The target is the head-to-tail connector complex protein, or possibly one domain of it.

Target sequence: MTNLHTVNDLDELPVGAEIEDREGDTATHLGNGVWSVTGFAETVWSSFFRFPVALTSPSSPLAPENEVIRTISALDALPNGSVIVGIDALRLTFVKQGGHWIDPTKRPGDTYNVRAFVHARRWGFKVGYRPQYV

Starting minibinder sequence: MSEEQREAIEAIRAGFRINDPEERRLLREIVASGSEEDRELLAEIREASRRYLERNGLDANGRPR

The predicted pose of the binder on its target:
Amino acid sequence: MTNLHTVNDLDELPVGAEIEDREGDTATHLGNGVWSVTGFAETVWSSFFRFPVALTSPSSPLAPENEVIRTISALDALPNGSVIVGIDALRLTFVKQGGHWIDPTKRPGDTYNVRAFVHARRWGFKVGYRPQYV
Amino acid sequence: MSEEQREAIEAIRAGFRINDPEERRLLREIVASGSEEDRELLAEIREASRRYLERNGLDANGRPR
Repeated sequence: MTNLHTVNDLDELPVGAEIEDREGDTATHLGNGVWSVTGFAETVWSSFFRFPVALTSPSSPLAPENEVIRTISALDALPNGSVIVGIDALRLTFVKQGGHWIDPTKRPGDTYNVRAFVHARRWGFKVGYRPQYV
Repeated sequence: MSEEQREAIEAIRAGFRINDPEERRLLREIVASGSEEDRELLAEIREASRRYLERNGLDANGRPR
């Protein structure tokens, strides 16, 4: 029902919001105007989309999962497009893209696998979003 | 830092595309650590890098086979 008309409207959506643009591309907001588009290996900026854009989910809740991820093998098992959020006060957040953990607030192309693995072992993550099919 | 430690760092960095200086420093600290916890962590990181390379058909330097 909600239609969005500007890049700024997209940038202001909470992390985990899901959209479908005029051409049928569906995507999940990773924060700071960065999006994971269904079927793409790379993230895009909000300017990628054709307007108007339908808000299909106002956010995926970062609700507690039953499982706290504390191992590298559990992180490796998550599909591309998954979002993990640290359970500590810092709420360190990574998105899996191309088999790597990325930080959407940092330079595109850099990966943060070591930081994700260390943080999982020391403090743990929850799954903030898990794509159904990737 | 030993030559073996340097080689481990370079292999992990190439496989995981670790370019951020803070990430490189974190990896160096883990490799240089004497603690049993960090040695176990490094072993797991190396295994994760190996599995990534194998899964994606890449050689030890992160290049297609």

The structures and binding effects described here may be plausible, but all are computed predictions and none has been measured.

What does E23D+A48G do to the starting design, which serves as the first reference? This mutant is expected to be a much weaker binder. In the binder's second helix, E23 lies against the target's Y112 and R115 and hydrogen-bonds to the R115 backbone. The shorter aspartate forms a salt bridge with R115 but gives up the backbone bond. In the third helix, A48 rests on the target's F117, a contact that glycine cannot hold. Glycine also tends to loosen helices, so either edit could be costly. Neither is kept.

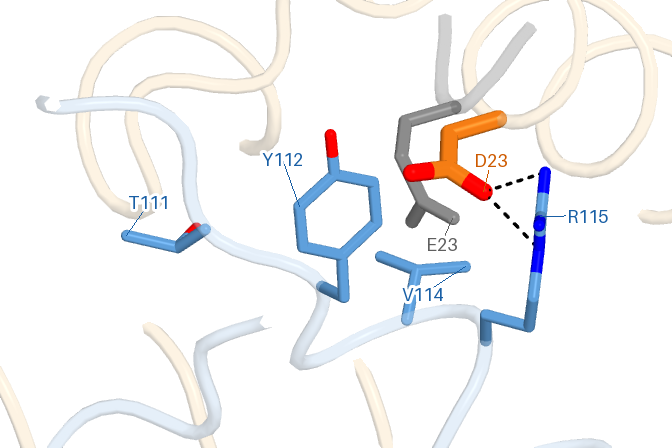
E23D is shown near the target's T111, Y112, V114 and R115, with the old side chain in gray, the new one in orange and target residues in blue. These views use one predicted model apiece and draw its polar contacts as dashes; some don't hold up in repeat predictions, and the text doesn't count them.

How does V31A+Y52F compare? It is predicted to bind more strongly and becomes the reference. Position 31, in the second helix, has no lasting contact with the target before or after. In the third helix, phenylalanine keeps the tyrosine's place against the target's G99 and H100 while dropping its hydrogen bond to H100. Elsewhere, the binder's E22 gains a backbone hydrogen bond with the target's R115, and the binder's R51 pairs with the target's D76. The ring seems to matter more than the hydroxyl, though the edits share the credit.

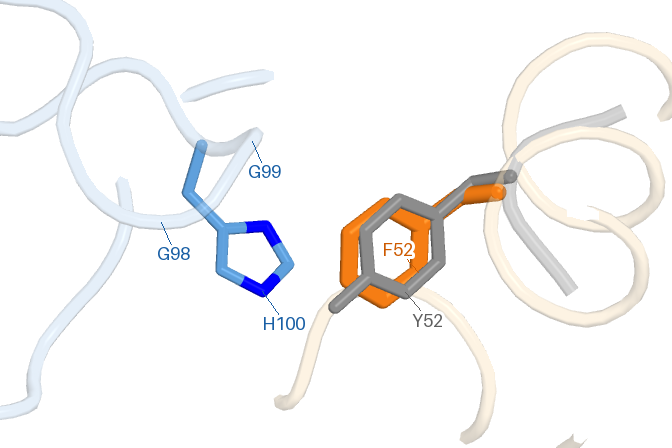
Y52F is shown beside the target's G98, G99 and H100.

What happens with E10L+R17M? A weaker binder is expected, so the reference stays. Position 10, in the first helix, is away from the interface with either side chain. In the reference, the binder's loop residue R17 hydrogen-bonds to the target's H100. Methionine still touches that histidine but lacks arginine's hydrogen-bond donors, and the binder's E22 also loses its bond with the target's R115. These polar losses may explain the decline.

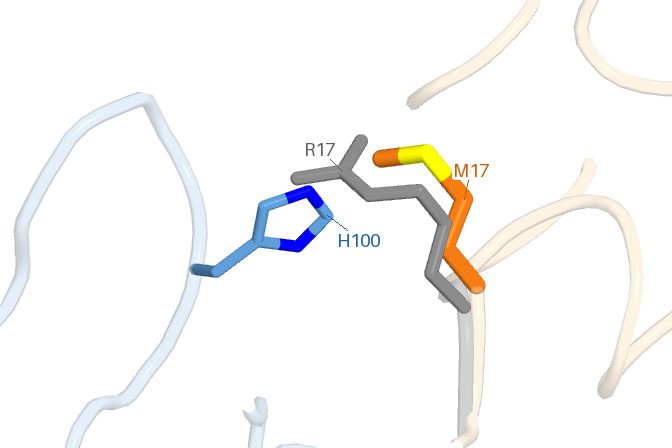
R17M is shown next to the target's H100.

What is the effect of F16D+L26V? The mutant is expected to be a weaker binder and is set aside. The binder's F16, in the first helix, lies against the target's N113 and F117. Aspartate preserves the backbone hydrogen bond to the target's T111 and adds a bond to N113, but loses the aromatic contact with F117. In the second helix, L26 nestles against the target's V114, R115 and V118, which the shorter valine only grazes. The new polar bond apparently cannot make up for the lost nonpolar contact.

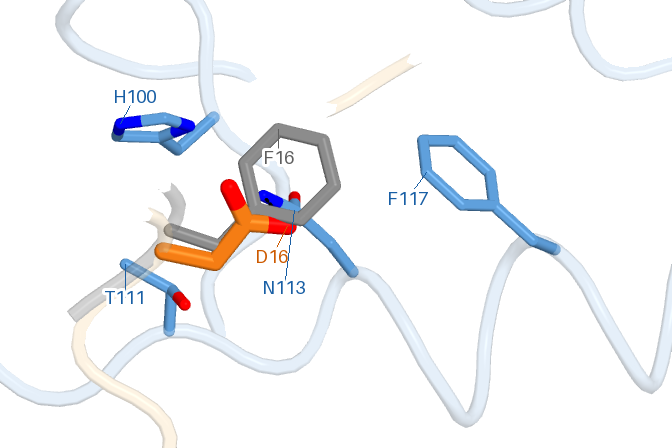
F16D is shown with the target's H100, T111, N113 and F117.

How does E23I+E44A fare? Predicted binding is far weaker, and both edits are dropped. In this reference, the binder's E23 hydrogen-bonds to the backbone of the target's N113, V114 and R115 and forms a salt bridge with R115. Isoleucine still lies against the target's Y112, V114 and R115 but can make none of those polar bonds. In the third helix, E44A removes a salt bridge to the target's R121. Acidic partners for both arginines vanish together, so this mutant cannot tell which loss matters more.

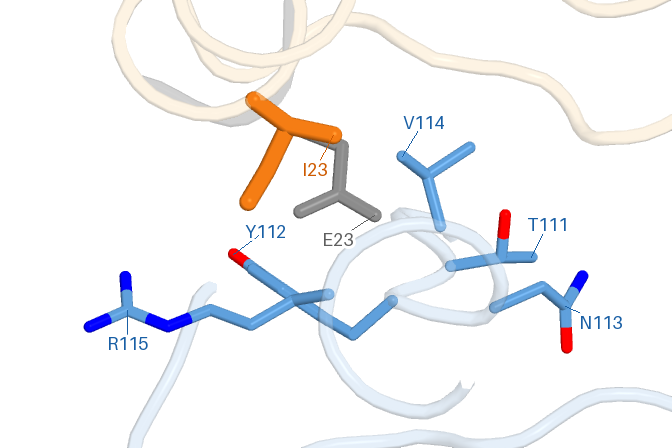
E23I is shown along the target's stretch from T111 to R115.

What comes of D20E+L26Y? This is expected to be a much weaker binder than the reference, which stands. The binder's loop residue D20 hydrogen-bonds to the target's Y112 despite sitting near the like-charged D110. The longer glutamate loses that bond and comes into direct contact with D110. Tyrosine at binder position 26 still meets the target's R115 and V118 but leaves V114. Charge repulsion and an ill-fitting ring are both plausible causes.

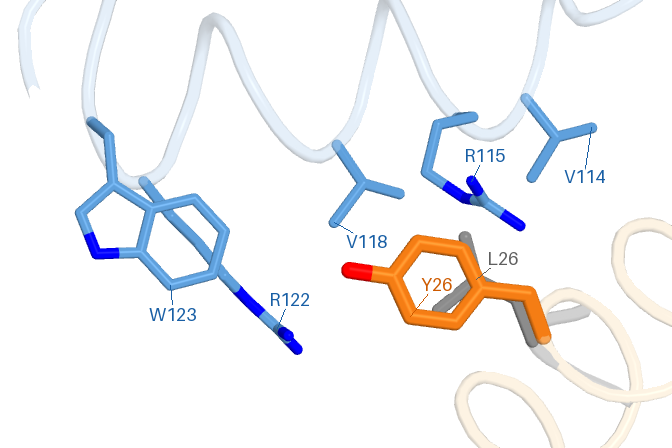
L26Y is shown among the target's V114, R115, V118, R122 and W123.

Where does P21V+E23T leave the design? The prediction is a far weaker binder, and the mutant is discarded. Position 21, early in the second helix, makes no regular target contact as proline or valine, though proline may help shape the start of that helix. Threonine at 23 touches the target's V114 and R115 but loses Y112, the backbone hydrogen bonds and the salt bridge. The binder's D20 also stops hydrogen-bonding to Y112, which suggests that the disturbance spreads into the adjoining loop.

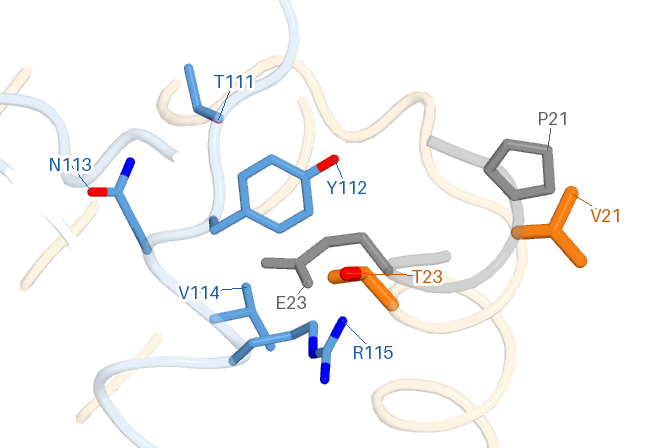
E23T and P21V are shown with the target's T111, Y112, N113, V114 and R115.

What does L26I+E37Y change? It is expected to bind more weakly, so it is not carried forward. Isoleucine at binder position 26 is as large as leucine, yet only brushes the target's V114, R115 and V118, much as valine does. Both branch close to the backbone, which hints that shape matters here as well as hydrophobicity. In the third helix, Y37 settles against the target's R121, which E37 hardly reaches, but the mutant still falls short.

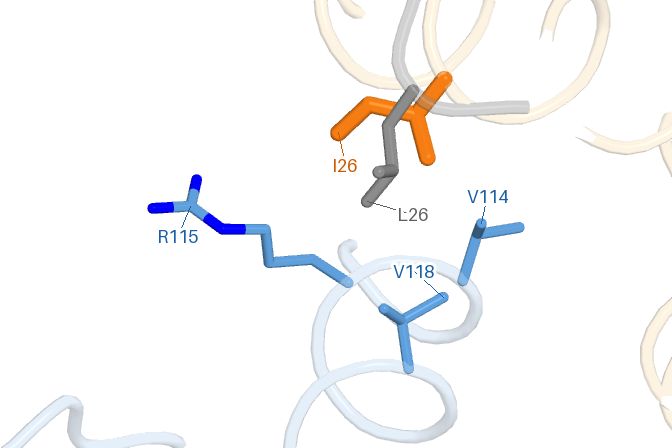
L26I is shown facing the target's V114, R115 and V118.

What about L27F+I30K? The mutant is expected to be a much weaker binder, and the reference is unchanged. In the binder's second helix, L27 contacts the target's V114 and I30 contacts V118. The mutant cannot be placed reliably on the target, so its contacts are unknown. A bulky ring and a charged lysine may be poor partners for this small nonpolar patch, or they may upset the binder's own fold.

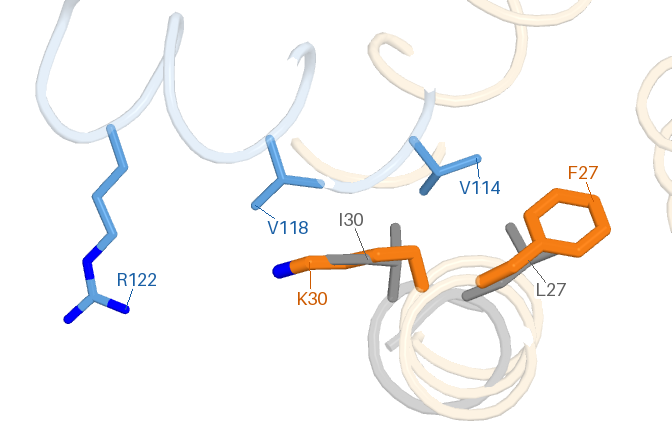
I30K and L27F are shown with the target's V114, V118 and R122.

How does G15A+N19R turn out? A stronger binder is expected, and this mutant becomes the reference. The binder's loop residue N19 scarcely reaches the target's D110, whereas arginine forms a salt bridge with it, at the price of sitting near the positive R107. Position 15 only skims the target's H100 either way, though alanine may steady the first helix. The new bridge is a likely contributor, but neither edit is tested alone. Meanwhile, the binder's E23 loses its salt bridge to the target's R115 while keeping its backbone bonds.

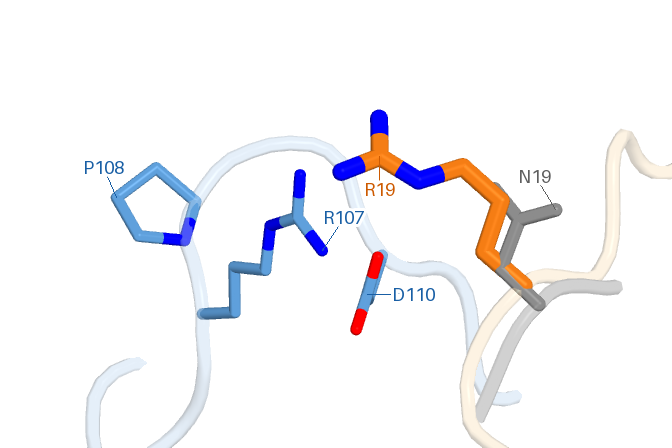
N19R is shown near the target's R107, P108 and D110.

What does I9V+E23I do to this reference? Predicted binding is about the same, and the edits are not adopted. Position 9, in the first helix, stays clear of the target. Isoleucine at 23 gives up the backbone hydrogen bonds but lies against the target's Y112, V114 and R115, while the binder's L26 shifts from V114 to V118. The contrast with E23I+E44A points toward E44A as the costly edit there. However, the references differ, and E23 now has no salt bridge to lose.

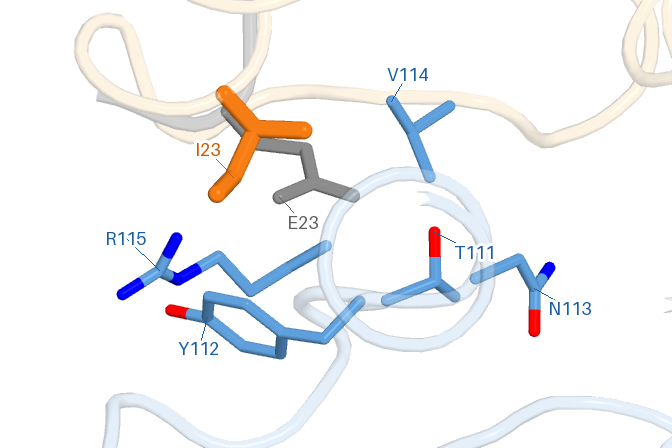
E23I is shown beside the target's T111, Y112, N113, V114 and R115.

What follows from G34D+A60L? The mutant is expected to be neither a stronger nor a weaker binder, so the reference holds. Both positions lie in binder loops and make no persistent contact with the target before or after. The binder's L41 picks up a contact with the target's V118, to no evident benefit. Distance from the interface probably explains the tolerance.

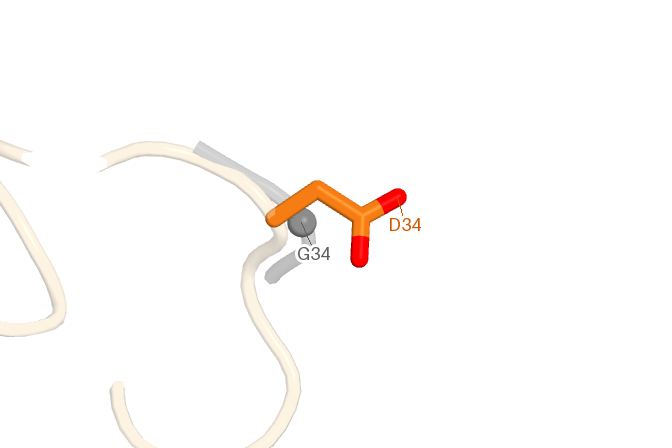
G34D is shown with no target residue close enough to be drawn.

How does E23I+I30V perform? Expected binding is essentially unchanged, as is the reference. Isoleucine at binder position 23 again trades backbone hydrogen bonds for a fit against the target's Y112, V114 and R115. The binder's I30 is only marginally in touch with the target's V114 and V118 in this reference, so trimming it to valine costs little contact. The repeat suggests that nonpolar contact can stand in for the glutamate's bonds in this setting.

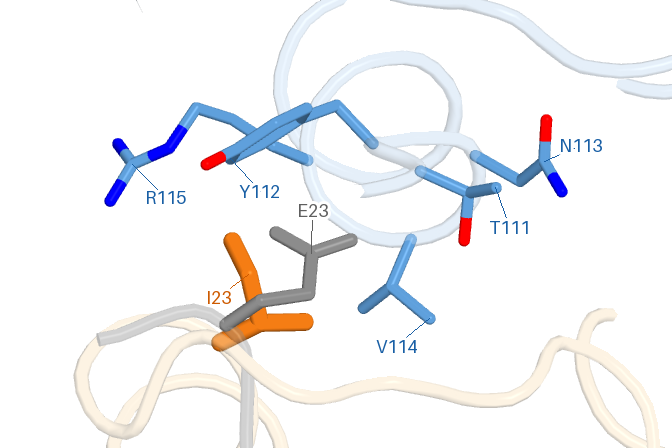
E23I is shown against the target's residues T111 through R115.

What is the result of F16A+I18M? It is predicted to be a far weaker binder and is left behind. Alanine removes the ring that the binder's F16 lays against the target's N113 and F117, while the loop residue I18 has only glancing contact with the target's T111 and V114. No dependable bound structure emerges for this mutant. Losing the ring is the more obvious suspect, in line with F16D+L26V, but methionine could also disturb the loop.

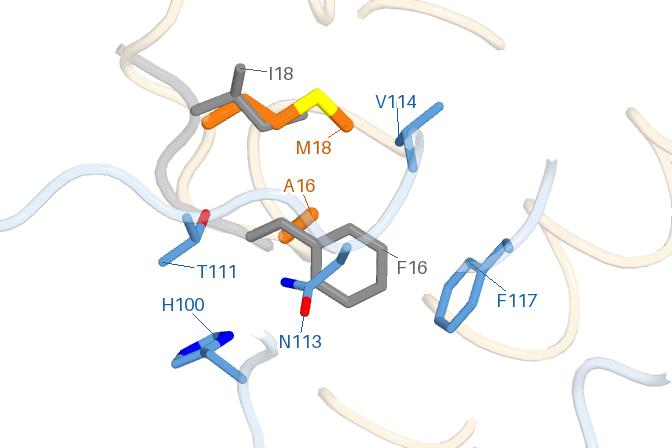
F16A and I18M are shown with the target's H100, T111, N113, V114 and F117.

What does E23K+E44L bring? A much weaker binder is expected, and neither edit is retained. Lysine at binder position 23 touches the target's T111 and Y112 but abandons V114 and the backbone hydrogen bonds, and the binder's D20 loses its hold on Y112. A positive charge probably suits this spot poorly, with the target's R115 nearby. Leucine at 44 forfeits the salt bridge to the target's R121, as alanine does, adding to the suspicion that this bridge matters.

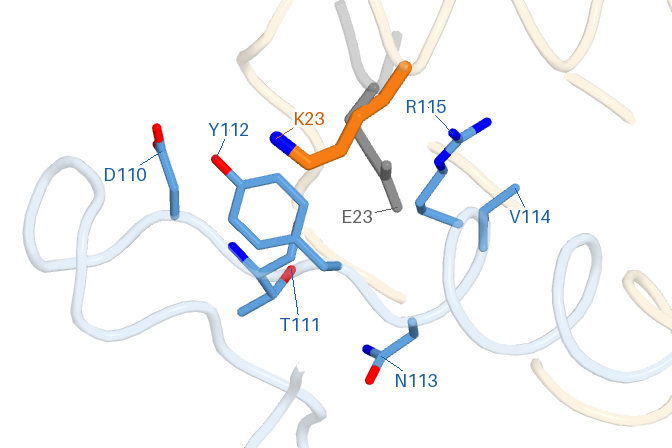
E23K is shown with the target's D110, T111, Y112, N113, V114 and R115.

How does I30V+A60L measure up? It is expected to bind about as well as the reference, which stays in place. Valine at binder position 30 just brushes the target's V118, and leucine at 60 remains off the interface. The binder's L26 and L41 gain contact with V118, perhaps offsetting the smaller side chain. Both edits again appear tolerated without being useful.

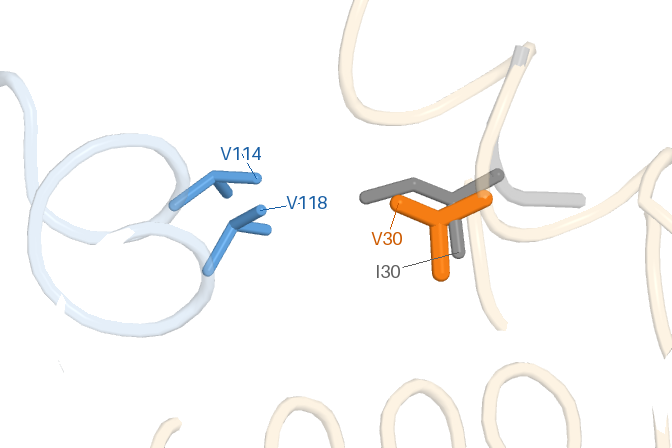
I30V is shown near the target's V114 and V118.

Which design comes out best overall? It is the reference carrying G15A+N19R+V31A+Y52F, which is expected to be a stronger binder than the starting design and has a confidently modelled interface.

Final sequence: MSEEQREAIEAIRAAFRIRDPEERRLLREIAASGSEEDRELLAEIREASRRFLERNGLDANGRPR

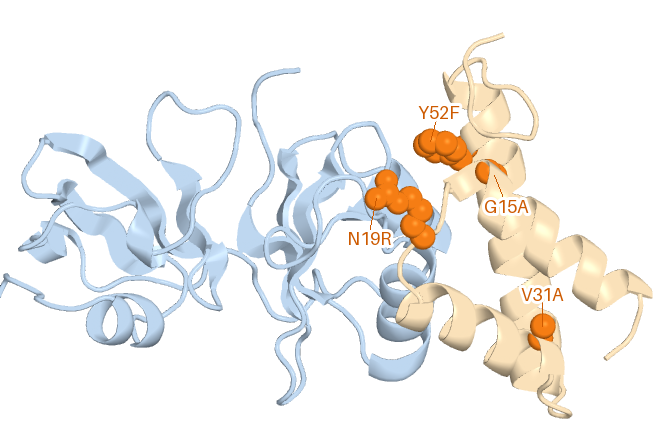
The whole final complex is shown with the target in pale blue, the binder in pale orange and the side chains that differ from the start as orange spheres.

What does this target want from a binder? The predictions favor nonpolar cover for the target's helix around V114, F117 and V118. In the best design, the binder's F16, I45 and A48 meet F117, while L26, L27 and I45 meet V114. An aromatic ring at 16 and leucine at 26 look preferable to the alternatives tried, and phenylalanine at 52 suits the target's G99 and H100.

Around that core, the predictions favor matched charges: the binder's R19 for the target's D110, E44 for R121, and D38, never varied, for R122. The binder's D20 supplies a hydrogen bond to the target's Y112. Position 23 does well with glutamate reaching the target's backbone, although isoleucine is comparable in the best design's setting.

The changes to avoid are those seen in mutants predicted to bind more weakly: losing the ring at 16 or the acid at 44, methionine at 17, glutamate at 20, aspartate, threonine or lysine at 23, valine, isoleucine or tyrosine at 26, phenylalanine at 27 with lysine at 30, and glycine at 48. Because every mutant pairs two edits, these preferences for single positions remain inferences.